# Mutational analysis of a minibinder designed against an Erysipelothrix HIT family protein

Target, a HIT family protein from Erysipelothrix sp. (possibly a single domain): MCIFCKIINKELDSETVYEDKDVIAIMDLNPLTKGHTLVIPKVHYKNILDTPPEVLKKVMVVAQKLAIQYMDTLKMEGFNLVVNNNSVAQQAVDHLHVHIIPRYNKDEINYLSKAK

Starting minibinder, 76 residues: QSELELQAIMRELRIAAENGDEKGVRKALKKIADGGYDETDIAIYANAVRIALDKKQEKLLRELAKEAGLDKYLSQ

In silico complex, binder last:
């Protein structure tokens, strides 16, 4: 049972942003920026490769609506939506999760470049 | 559109809560309760407002949301 399944089953604590019967959104424990959020289907799928389209649609709509409101509530100036698929792309947990990464002026994150 | 209208009311709610404006919070919550908006949208947007508030502001929001019958949409 993966860490997200344990959170969904309430076996581990989380800072829950939003939850319904299909989806949970939680704050990332090691946030890249203020408000870094993970949007996660309650049914376990490894990543985008094995996730049914109808499940992916629900997850992405929740991520979209949270990001829209975050523009106002967090005063973020932009954001990244990221899904890491397989370990070469730095997927660490084998349960689909969509990152919402709020972006702020001078946050010094260079997401599309190698950090050296 | 009704989703854009809800977003505007959620901004009103956030501003009122940030200012400790109980009357403004009640007014915004009444619009949400009476407006026939999608319950999923209410829950998503209200929680995005909640996480931006400090503890005192959040306490006010939760108390007045309970008064309006909307506390079921706020995550713990």
């Amino acid at each position: 049972m993966c860490i997200f399944c344990k959170i969904i089953n309430k076996e581990l604590d989380s800072e829950t942003v939003y939850e319904d019967k299909d989806v949970i959104a939680i704050m990332d424990l090691n946030p890249l920026t203020k408000g870094h959020t993970l949007v996660i289907p309650k049914v376990h799928y490894k990543n985008i490769l094995d996730t049914p389209p109808e499940v992916l649609k629900k997850v992405m709509v929740v991520a979209q609506k949270l990001a829209i409101q975050y523009m106002d509530t967090l005063k973020m100036e932009g954001f990244n939506l990221v899904v890491n698929n397989n370990s070469v792309a730095q997927q660490a947990v084998d349960h689909l999760h969509v990152h919402i990464i709020p972006r702020y002026n001078k946050d010094e994150i260079n997401y599309l470049s190698k950090a050296k | 559109q009704s989703e854009l209208e809800l977003q505007a009311i959620m901004r009103e709610l956030r501003i009122a809560a940030e200012n400790g404006d109980e009357k403004g919070v009640r007014k915004a919550l009444k619009k949400i309760a009476d407006g026939g908006y999608d319950e999923t949208d209410i829950a998503i947007y209200a929680n995005a407002v909640r996480i931006a508030l400090d503890k005192k502001q959040e306490k006010l929001l939760r108390e007045l949301a309970k008064e309006a019958g909307l506390d079921k949409y706020l995550s713990q």

The site centered on a target helix bearing Val62, Lys65, Leu66, Ile68, Gln69, Tyr70, Asp72 and Thr73, followed by Lys75 in a loop. Alongside it lay the target's strand residues Val17, Tyr18, Glu19 and Met27 and loop residues Glu15 and Thr16. In the starting binder, helix 1 met the target helix with polar and charged side chains, while helix 3 spanned both helix and strand.

All structures and binding effects described here were calculated, and confirming them would take experiments. Each design was made from, and compared with, the best design up to that point, termed the reference.

## 1. R11K and S75V

Against the starting reference, the R11K/S75V variant won on predicted affinity by a wide margin. In binder helix 1, Arg11 had formed a salt bridge with target Asp72, whereas Lys11 kept the contact without the bridge. In the binder's C-terminal loop, Ser75 had only grazed target residues Thr16 to Glu19, whereas Val75 settled against Thr16 and Tyr18.

Valine's branched, nonpolar side chain plausibly suited the threonine methyl group and tyrosine ring better than serine did, although neither mutation was tested alone. Both were carried into the new reference.

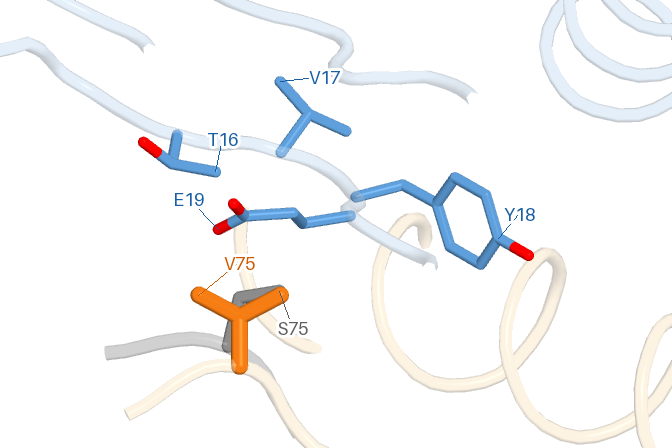
Binder mutation S75V, with the old side chain in gray, the new one in orange, and target Thr16, Val17, Tyr18 and Glu19 in blue. Each close-up shows one of several predicted models, with close polar atoms joined by dashes; some don't hold up in repeat predictions, and the text doesn't count them.

## 2. E3M and V75I

The E3M/V75I mutant looked like a step backward in modelled binding. Glu3 in binder helix 1 had paired with target Lys65, but the uncharged Met3 found no lasting partner. The binder's Ile75 retained valine's contacts with target Thr16 and Tyr18 and also reached Glu19. Elsewhere, binder Asp41 stopped packing against target Lys65. The cost could not be assigned to either mutation, and neither was kept.

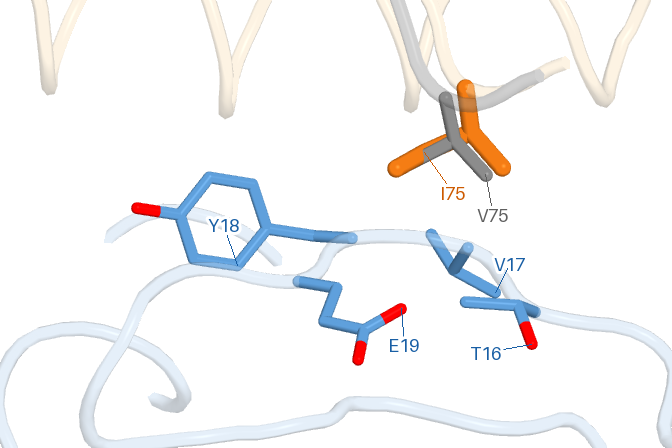
Binder mutation V75I beside target Thr16, Val17, Tyr18 and Glu19.

## 3. M10V

The computed verdict on M10V was detrimental. Met10 in binder helix 1 only brushed target Gln69, as did Val10, so the contacts did not explain the result. Valine is shorter and less favorable in helices than methionine, and it may have supported the binder's own fold less well. Met10 was retained.

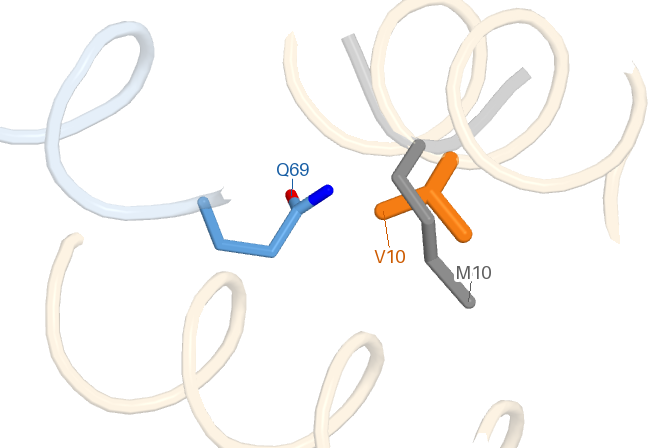
Binder mutation M10V near target Gln69.

## 4. K11F and E63K

The K11F/E63K variant was predicted to be a severely impaired binder. Phe11 in binder helix 1 lay against target Asp72, as Lys11 had. Binder position 63, in helix 4, had no persistent contact with the target as either glutamate or lysine.

An aromatic ring may have been a poorer neighbor for the aspartate than a positive side chain, but the charge reversal at position 63 could also have acted indirectly. The reference was unchanged.

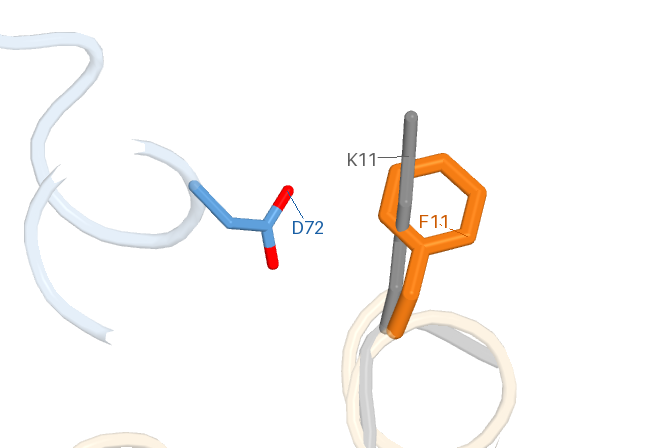
Binder mutation K11F beside target Asp72.

## 5. E3D and V49S

With E3D and V49S, predicted binding held about steady. Shortening binder Glu3 to aspartate preserved the charge but removed the salt bridge to target Lys65. In binder helix 3, Val49 had skimmed target Gln69 and Thr73, and the hydroxyl of Ser49 now hydrogen-bonded to Gln69. Binder Ala48 also gained a backbone hydrogen bond to target Thr73, and binder Ile51 reached target Met27.

The gains may have offset the loss, or all of these contacts may have mattered little. Neither mutation was adopted.

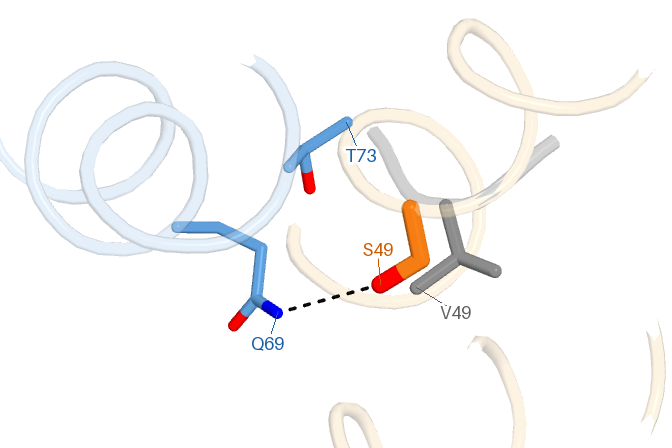
Binder mutation V49S with target Gln69 and Thr73.

## 6. I44M

Relative to the reference, I44M was predicted to make a far poorer binder. Ile44 in binder helix 3 had nestled among target Tyr18, Val62, Lys65 and Leu66, bridging the strand and the helix. The variant could not be placed reliably on the target, so its contacts were unknown. Because methionine is also hydrophobic, the result suggested that this patch favored the compact, branched shape of isoleucine, which was retained.

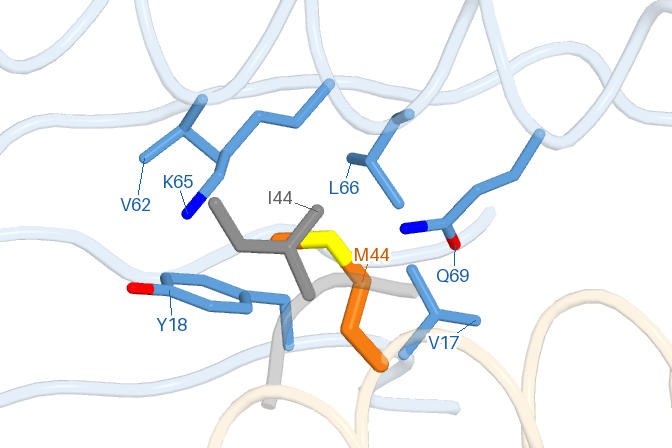
Binder mutation I44M with target Val17, Tyr18, Val62, Lys65, Leu66 and Gln69.

## 7. Y45W and A48P

Against the reference, the Y45W/A48P variant lost heavily on predicted affinity. In binder helix 3, Tyr45 had rested on target Lys65 and Gln69, and Ala48 on target Gln69 and Tyr70. No trustworthy binding arrangement emerged for the variant. Tryptophan enlarged the aromatic side chain while proline constrained the backbone one turn away, and this design alone could not distinguish their effects. It was set aside.

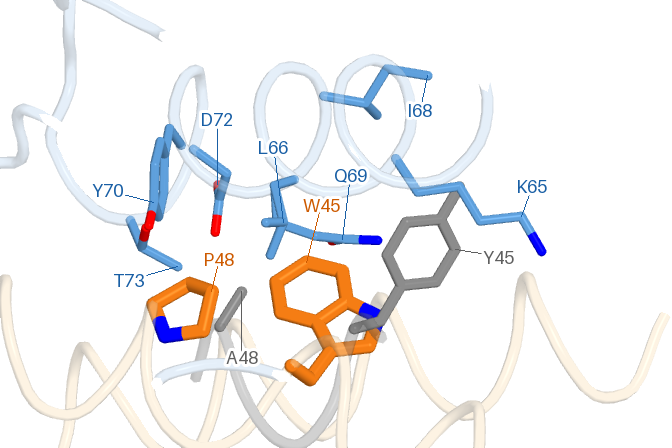
Binder mutations A48P and Y45W with target Lys65, Leu66, Ile68, Gln69, Tyr70, Asp72 and Thr73.

## 8. Q7I and K11R

The Q7I/K11R mutant looked essentially neutral in modelled binding. In binder helix 1, Ile7 leaned on target Ile68 just as Gln7 had, and Arg11 restored the salt bridge to target Asp72. Binder Val49 and Ile51 gained contacts with target Gln69 and Glu15, respectively, while binder Asp41 lost its packing against target Lys65.

Unless Q7I masked a difference, arginine and lysine served similarly at position 11, which pointed indirectly to S75V as the source of the gain in design 1. The reference stayed as it was.

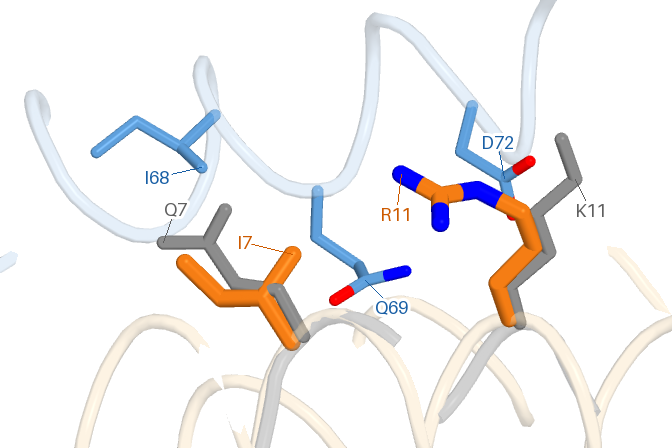
Binder mutations K11R and Q7I with target Ile68, Gln69 and Asp72.

## 9. D41E

D41E was computed to be detrimental to binding. Asp41 in binder helix 3 had both packed against target Lys65 and formed a salt bridge with it. Glu41 did the same, and binder Val49 gained a contact with target Gln69, so no lost interaction accounted for the decline. The longer, more flexible glutamate may have held the same pairing less favorably. Asp41 was kept.

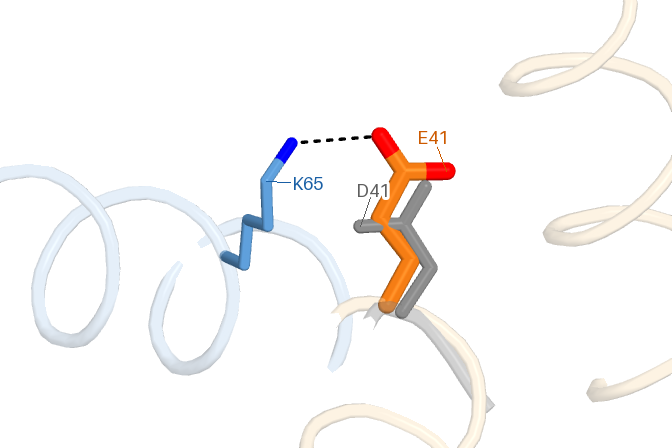
Binder mutation D41E beside target Lys65.

## 10. R14Q and I51K

For the R14Q/I51K variant, the prediction was a greatly impaired binder. Arg14 in binder helix 1 had lain against target Asp72 and Thr73 and formed a salt bridge with Asp72, whereas Gln14 made no sustained contact. In binder helix 3, Ile51 had covered target Val17 and Tyr70, and Lys51 traded this nonpolar packing for a salt bridge with target Glu15.

Binder Glu3, Gln7 and Lys11 also lost their respective interactions with target Lys65, Ile68 and Asp72. Meanwhile, binder Thr40 gained contacts with target Tyr18 and Lys65, and binder Ile44 with target Gln69. This pattern suggested that helix 1 had tilted away from the site. Neither mutation was carried forward.

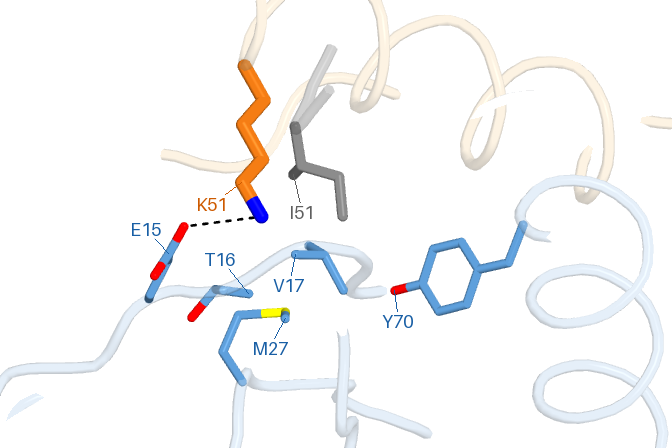
Binder mutation I51K with target Glu15, Thr16, Val17, Met27 and Tyr70.

## 11. D41Q

With D41Q, predicted binding weakened sharply. The binder's Gln41 still lay against target Lys65, but its neutral amide could not reproduce the salt bridge of Asp41. Glutamine fared worse than the similarly sized glutamate, consistent with a contribution from negative charge. The mutation was discarded.

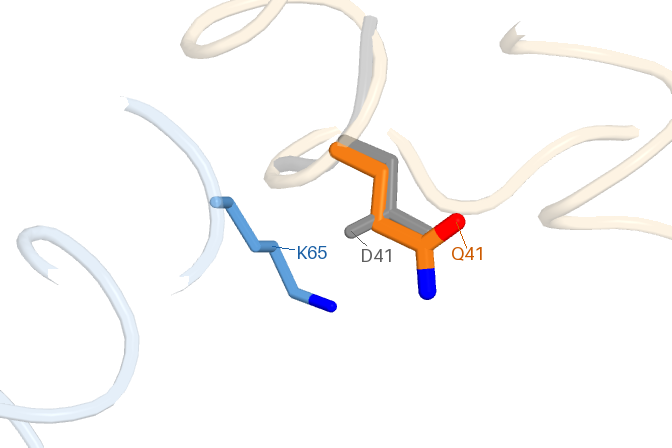
Binder mutation D41Q beside target Lys65.

## 12. Q7R and A48V

Relative to the reference, Q7R and A48V gave a poorer binder in the calculations. Binder Arg7 preserved the contact of Gln7 with target Ile68. Binder Val48 kept alanine's contacts with target Gln69 and Tyr70 and added Thr73. However, packing was lost between binder Arg14 and target Asp72, and between binder Ala52 and target Thr73.

Valine's branching may have fitted the helix poorly, or Arg7 may have disturbed the positive residues on the same face of binder helix 1. The two effects were not separated, and the reference stood.

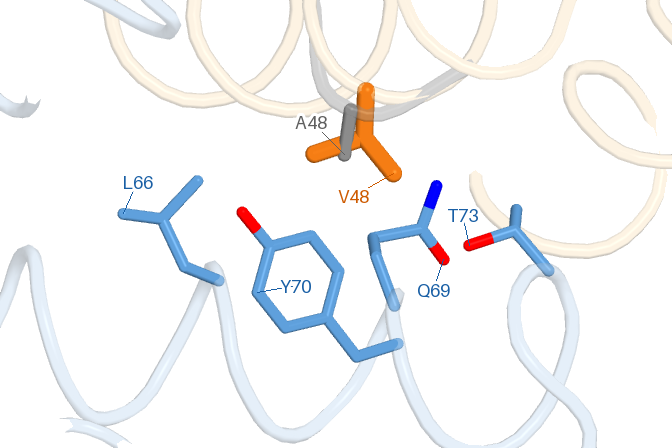
Binder mutation A48V with target Leu66, Gln69, Tyr70 and Thr73.

## 13. D41L

The calculations judged D41L detrimental. Binder Leu41 maintained the packing of Asp41 against target Lys65 but gave up the salt bridge. The penalty was smaller than for glutamine, so charge alone did not order the variants. Leucine may have compensated in part through nonpolar contact with the lysine's hydrocarbon stem. Asp41 again remained.

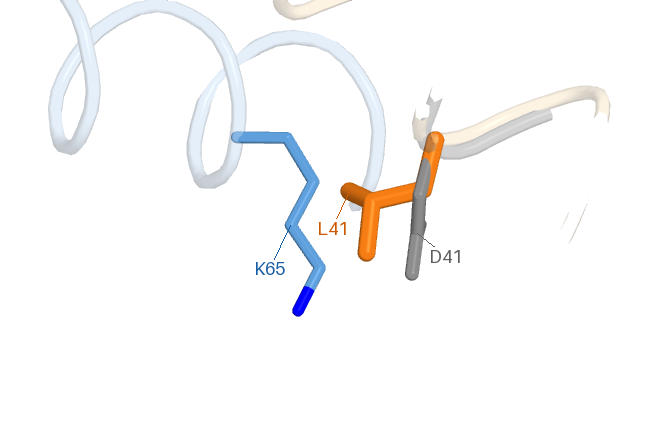
Binder mutation D41L beside target Lys65.

## 14. A43R

The A43R variant was modelled as a strongly impaired binder. In binder helix 3, Ala43 and Arg43 both contacted target Tyr18, but in the variant binder Asp41 no longer packed against target Lys65. That change alone seemed too small to explain the result. A long, charged side chain may have been hard to accommodate where a methyl group had allowed close approach to the ring. Ala43 was retained.

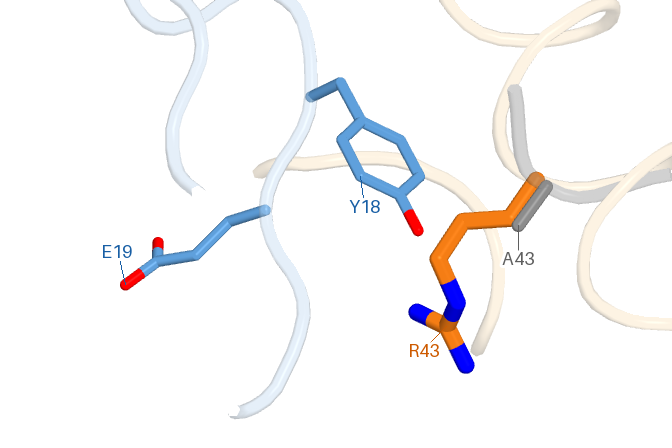
Binder mutation A43R with target Tyr18 and Glu19.

## 15. D41Y

With D41Y, computed binding became much weaker. Tyrosine removed the charge that had paired binder Asp41 with target Lys65 and introduced a bulky ring. The variant's position on the target was too uncertain to assign contacts. Together with the glutamate, glutamine and leucine variants, it suggested that position 41 favored a side chain both short and acidic. The reference was unchanged.

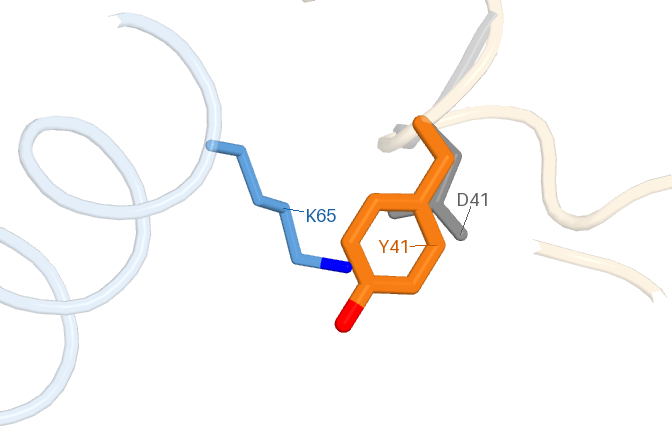
Binder mutation D41Y near target Lys65, with the variant superimposed on the pose of the reference.

## 16. R14Q

Relative to the reference, R14Q alone was predicted to yield a much poorer binder. Binder Gln14 still touched target Thr73 but lost both the packing and the salt bridge with Asp72. Binder Gln7 and Asp41 also lost their packing against target Ile68 and Lys65, respectively.

The mutation removed a close approach of like charges with target Lys75, but the pairing with Asp72 apparently mattered more. R14Q could thus have sufficed for the decline in design 10, leaving the effect of I51K unresolved. Arg14 was kept.

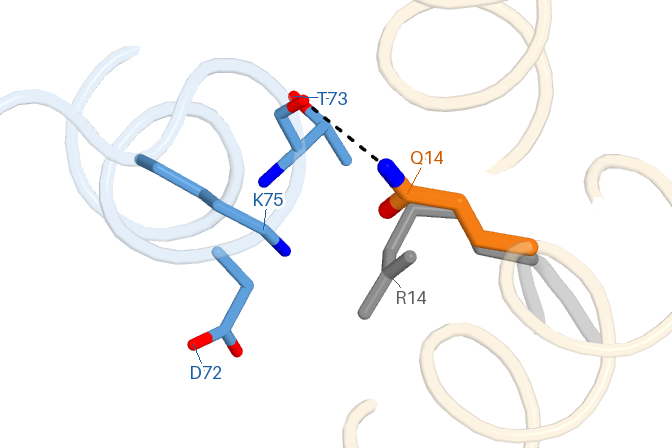
Binder mutation R14Q with target Asp72, Thr73 and Lys75.

## 17. A48P

Against the reference, the A48P variant won on predicted affinity. Binder Ala48 had contacted target Gln69 and Tyr70, and the ring of Pro48 extended this packing to Leu66 and Thr73. Binder Tyr45 gained a backbone hydrogen bond to target Gln69, and binder Ile51 reached target Met27. In exchange, binder Asp41 and Ala52 lost their packing against target Lys65 and Thr73, respectively, and binder Arg50 lost its hydrogen bond to the backbone of target Val17.

Proline often disrupts helices, but here its compact ring appeared to fill space against the target helix. The loss in design 7 therefore probably arose from Y45W, alone or in combination with the proline. A48P was carried into the new reference.

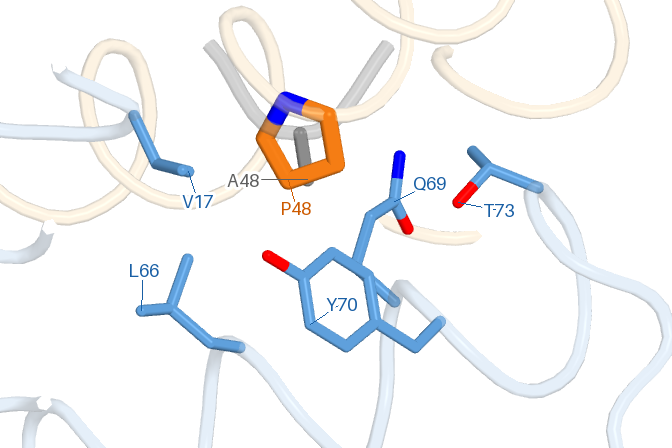
Binder mutation A48P with target Val17, Leu66, Gln69, Tyr70 and Thr73.

## 18. N19K

The N19K mutant looked about equivalent to the reference in predicted binding. Neither Asn19 nor Lys19, in binder helix 1, engaged the target consistently, which probably explained why the added charge mattered little. The mutation was not adopted.

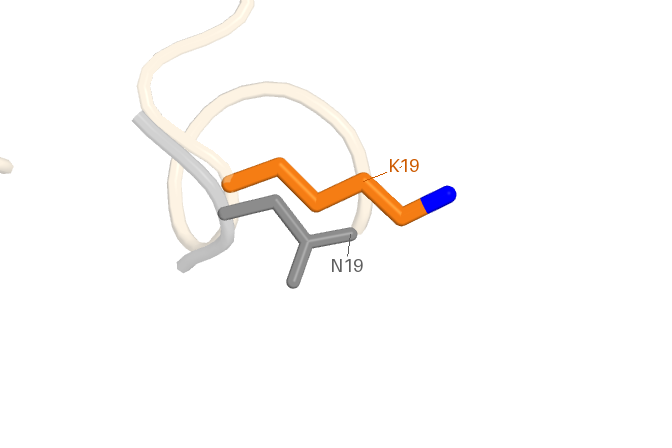
Binder mutation N19K, with no target residue close enough to be drawn.

## Final design and preferences of the target

The best design overall was design 17, which carried R11K, A48P and S75V. It was predicted to bind far better than the starting binder, and its interface was modelled with confidence.

Final sequence: QSELELQAIMKELRIAAENGDEKGVRKALKKIADGGYDETDIAIYANPVRIALDKKQEKLLRELAKEAGLDKYLVQ

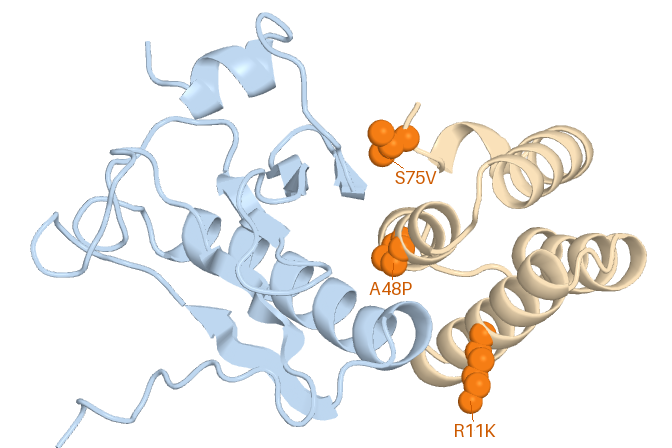
The final complex, with the target in pale blue, the binder in pale orange, and the side chains changed by R11K, A48P and S75V as orange spheres.

The predictions favored a closely fitted, largely nonpolar face on binder helix 3. Branched Ile44 sat among target Tyr18, Val62, Lys65 and Leu66, small Ala43 against target Tyr18, and compact Pro48 against target Leu66, Gln69, Tyr70 and Thr73. This face was extended by binder Tyr45 on target Lys65 and Gln69, binder Ile51 on target Val17 and Met27, and the binder's loop residue Val75 on target Thr16 and Tyr18, although none of these was varied alone.

Around that core, the predictions favored complementary charges: a short acid at binder position 41 for target Lys65, and arginine at binder position 14 for target Asp72. Either lysine or arginine appeared acceptable at binder position 11.

The binder changes to avoid, on the same computed evidence, were methionine at 44, arginine at 43, glutamine at 14, valine at 10, every tested replacement of Asp41, and probably tryptophan at 45. Preserving hydrophobicity or charge was not always enough, as the modelled site also appeared to select for side-chain length and shape.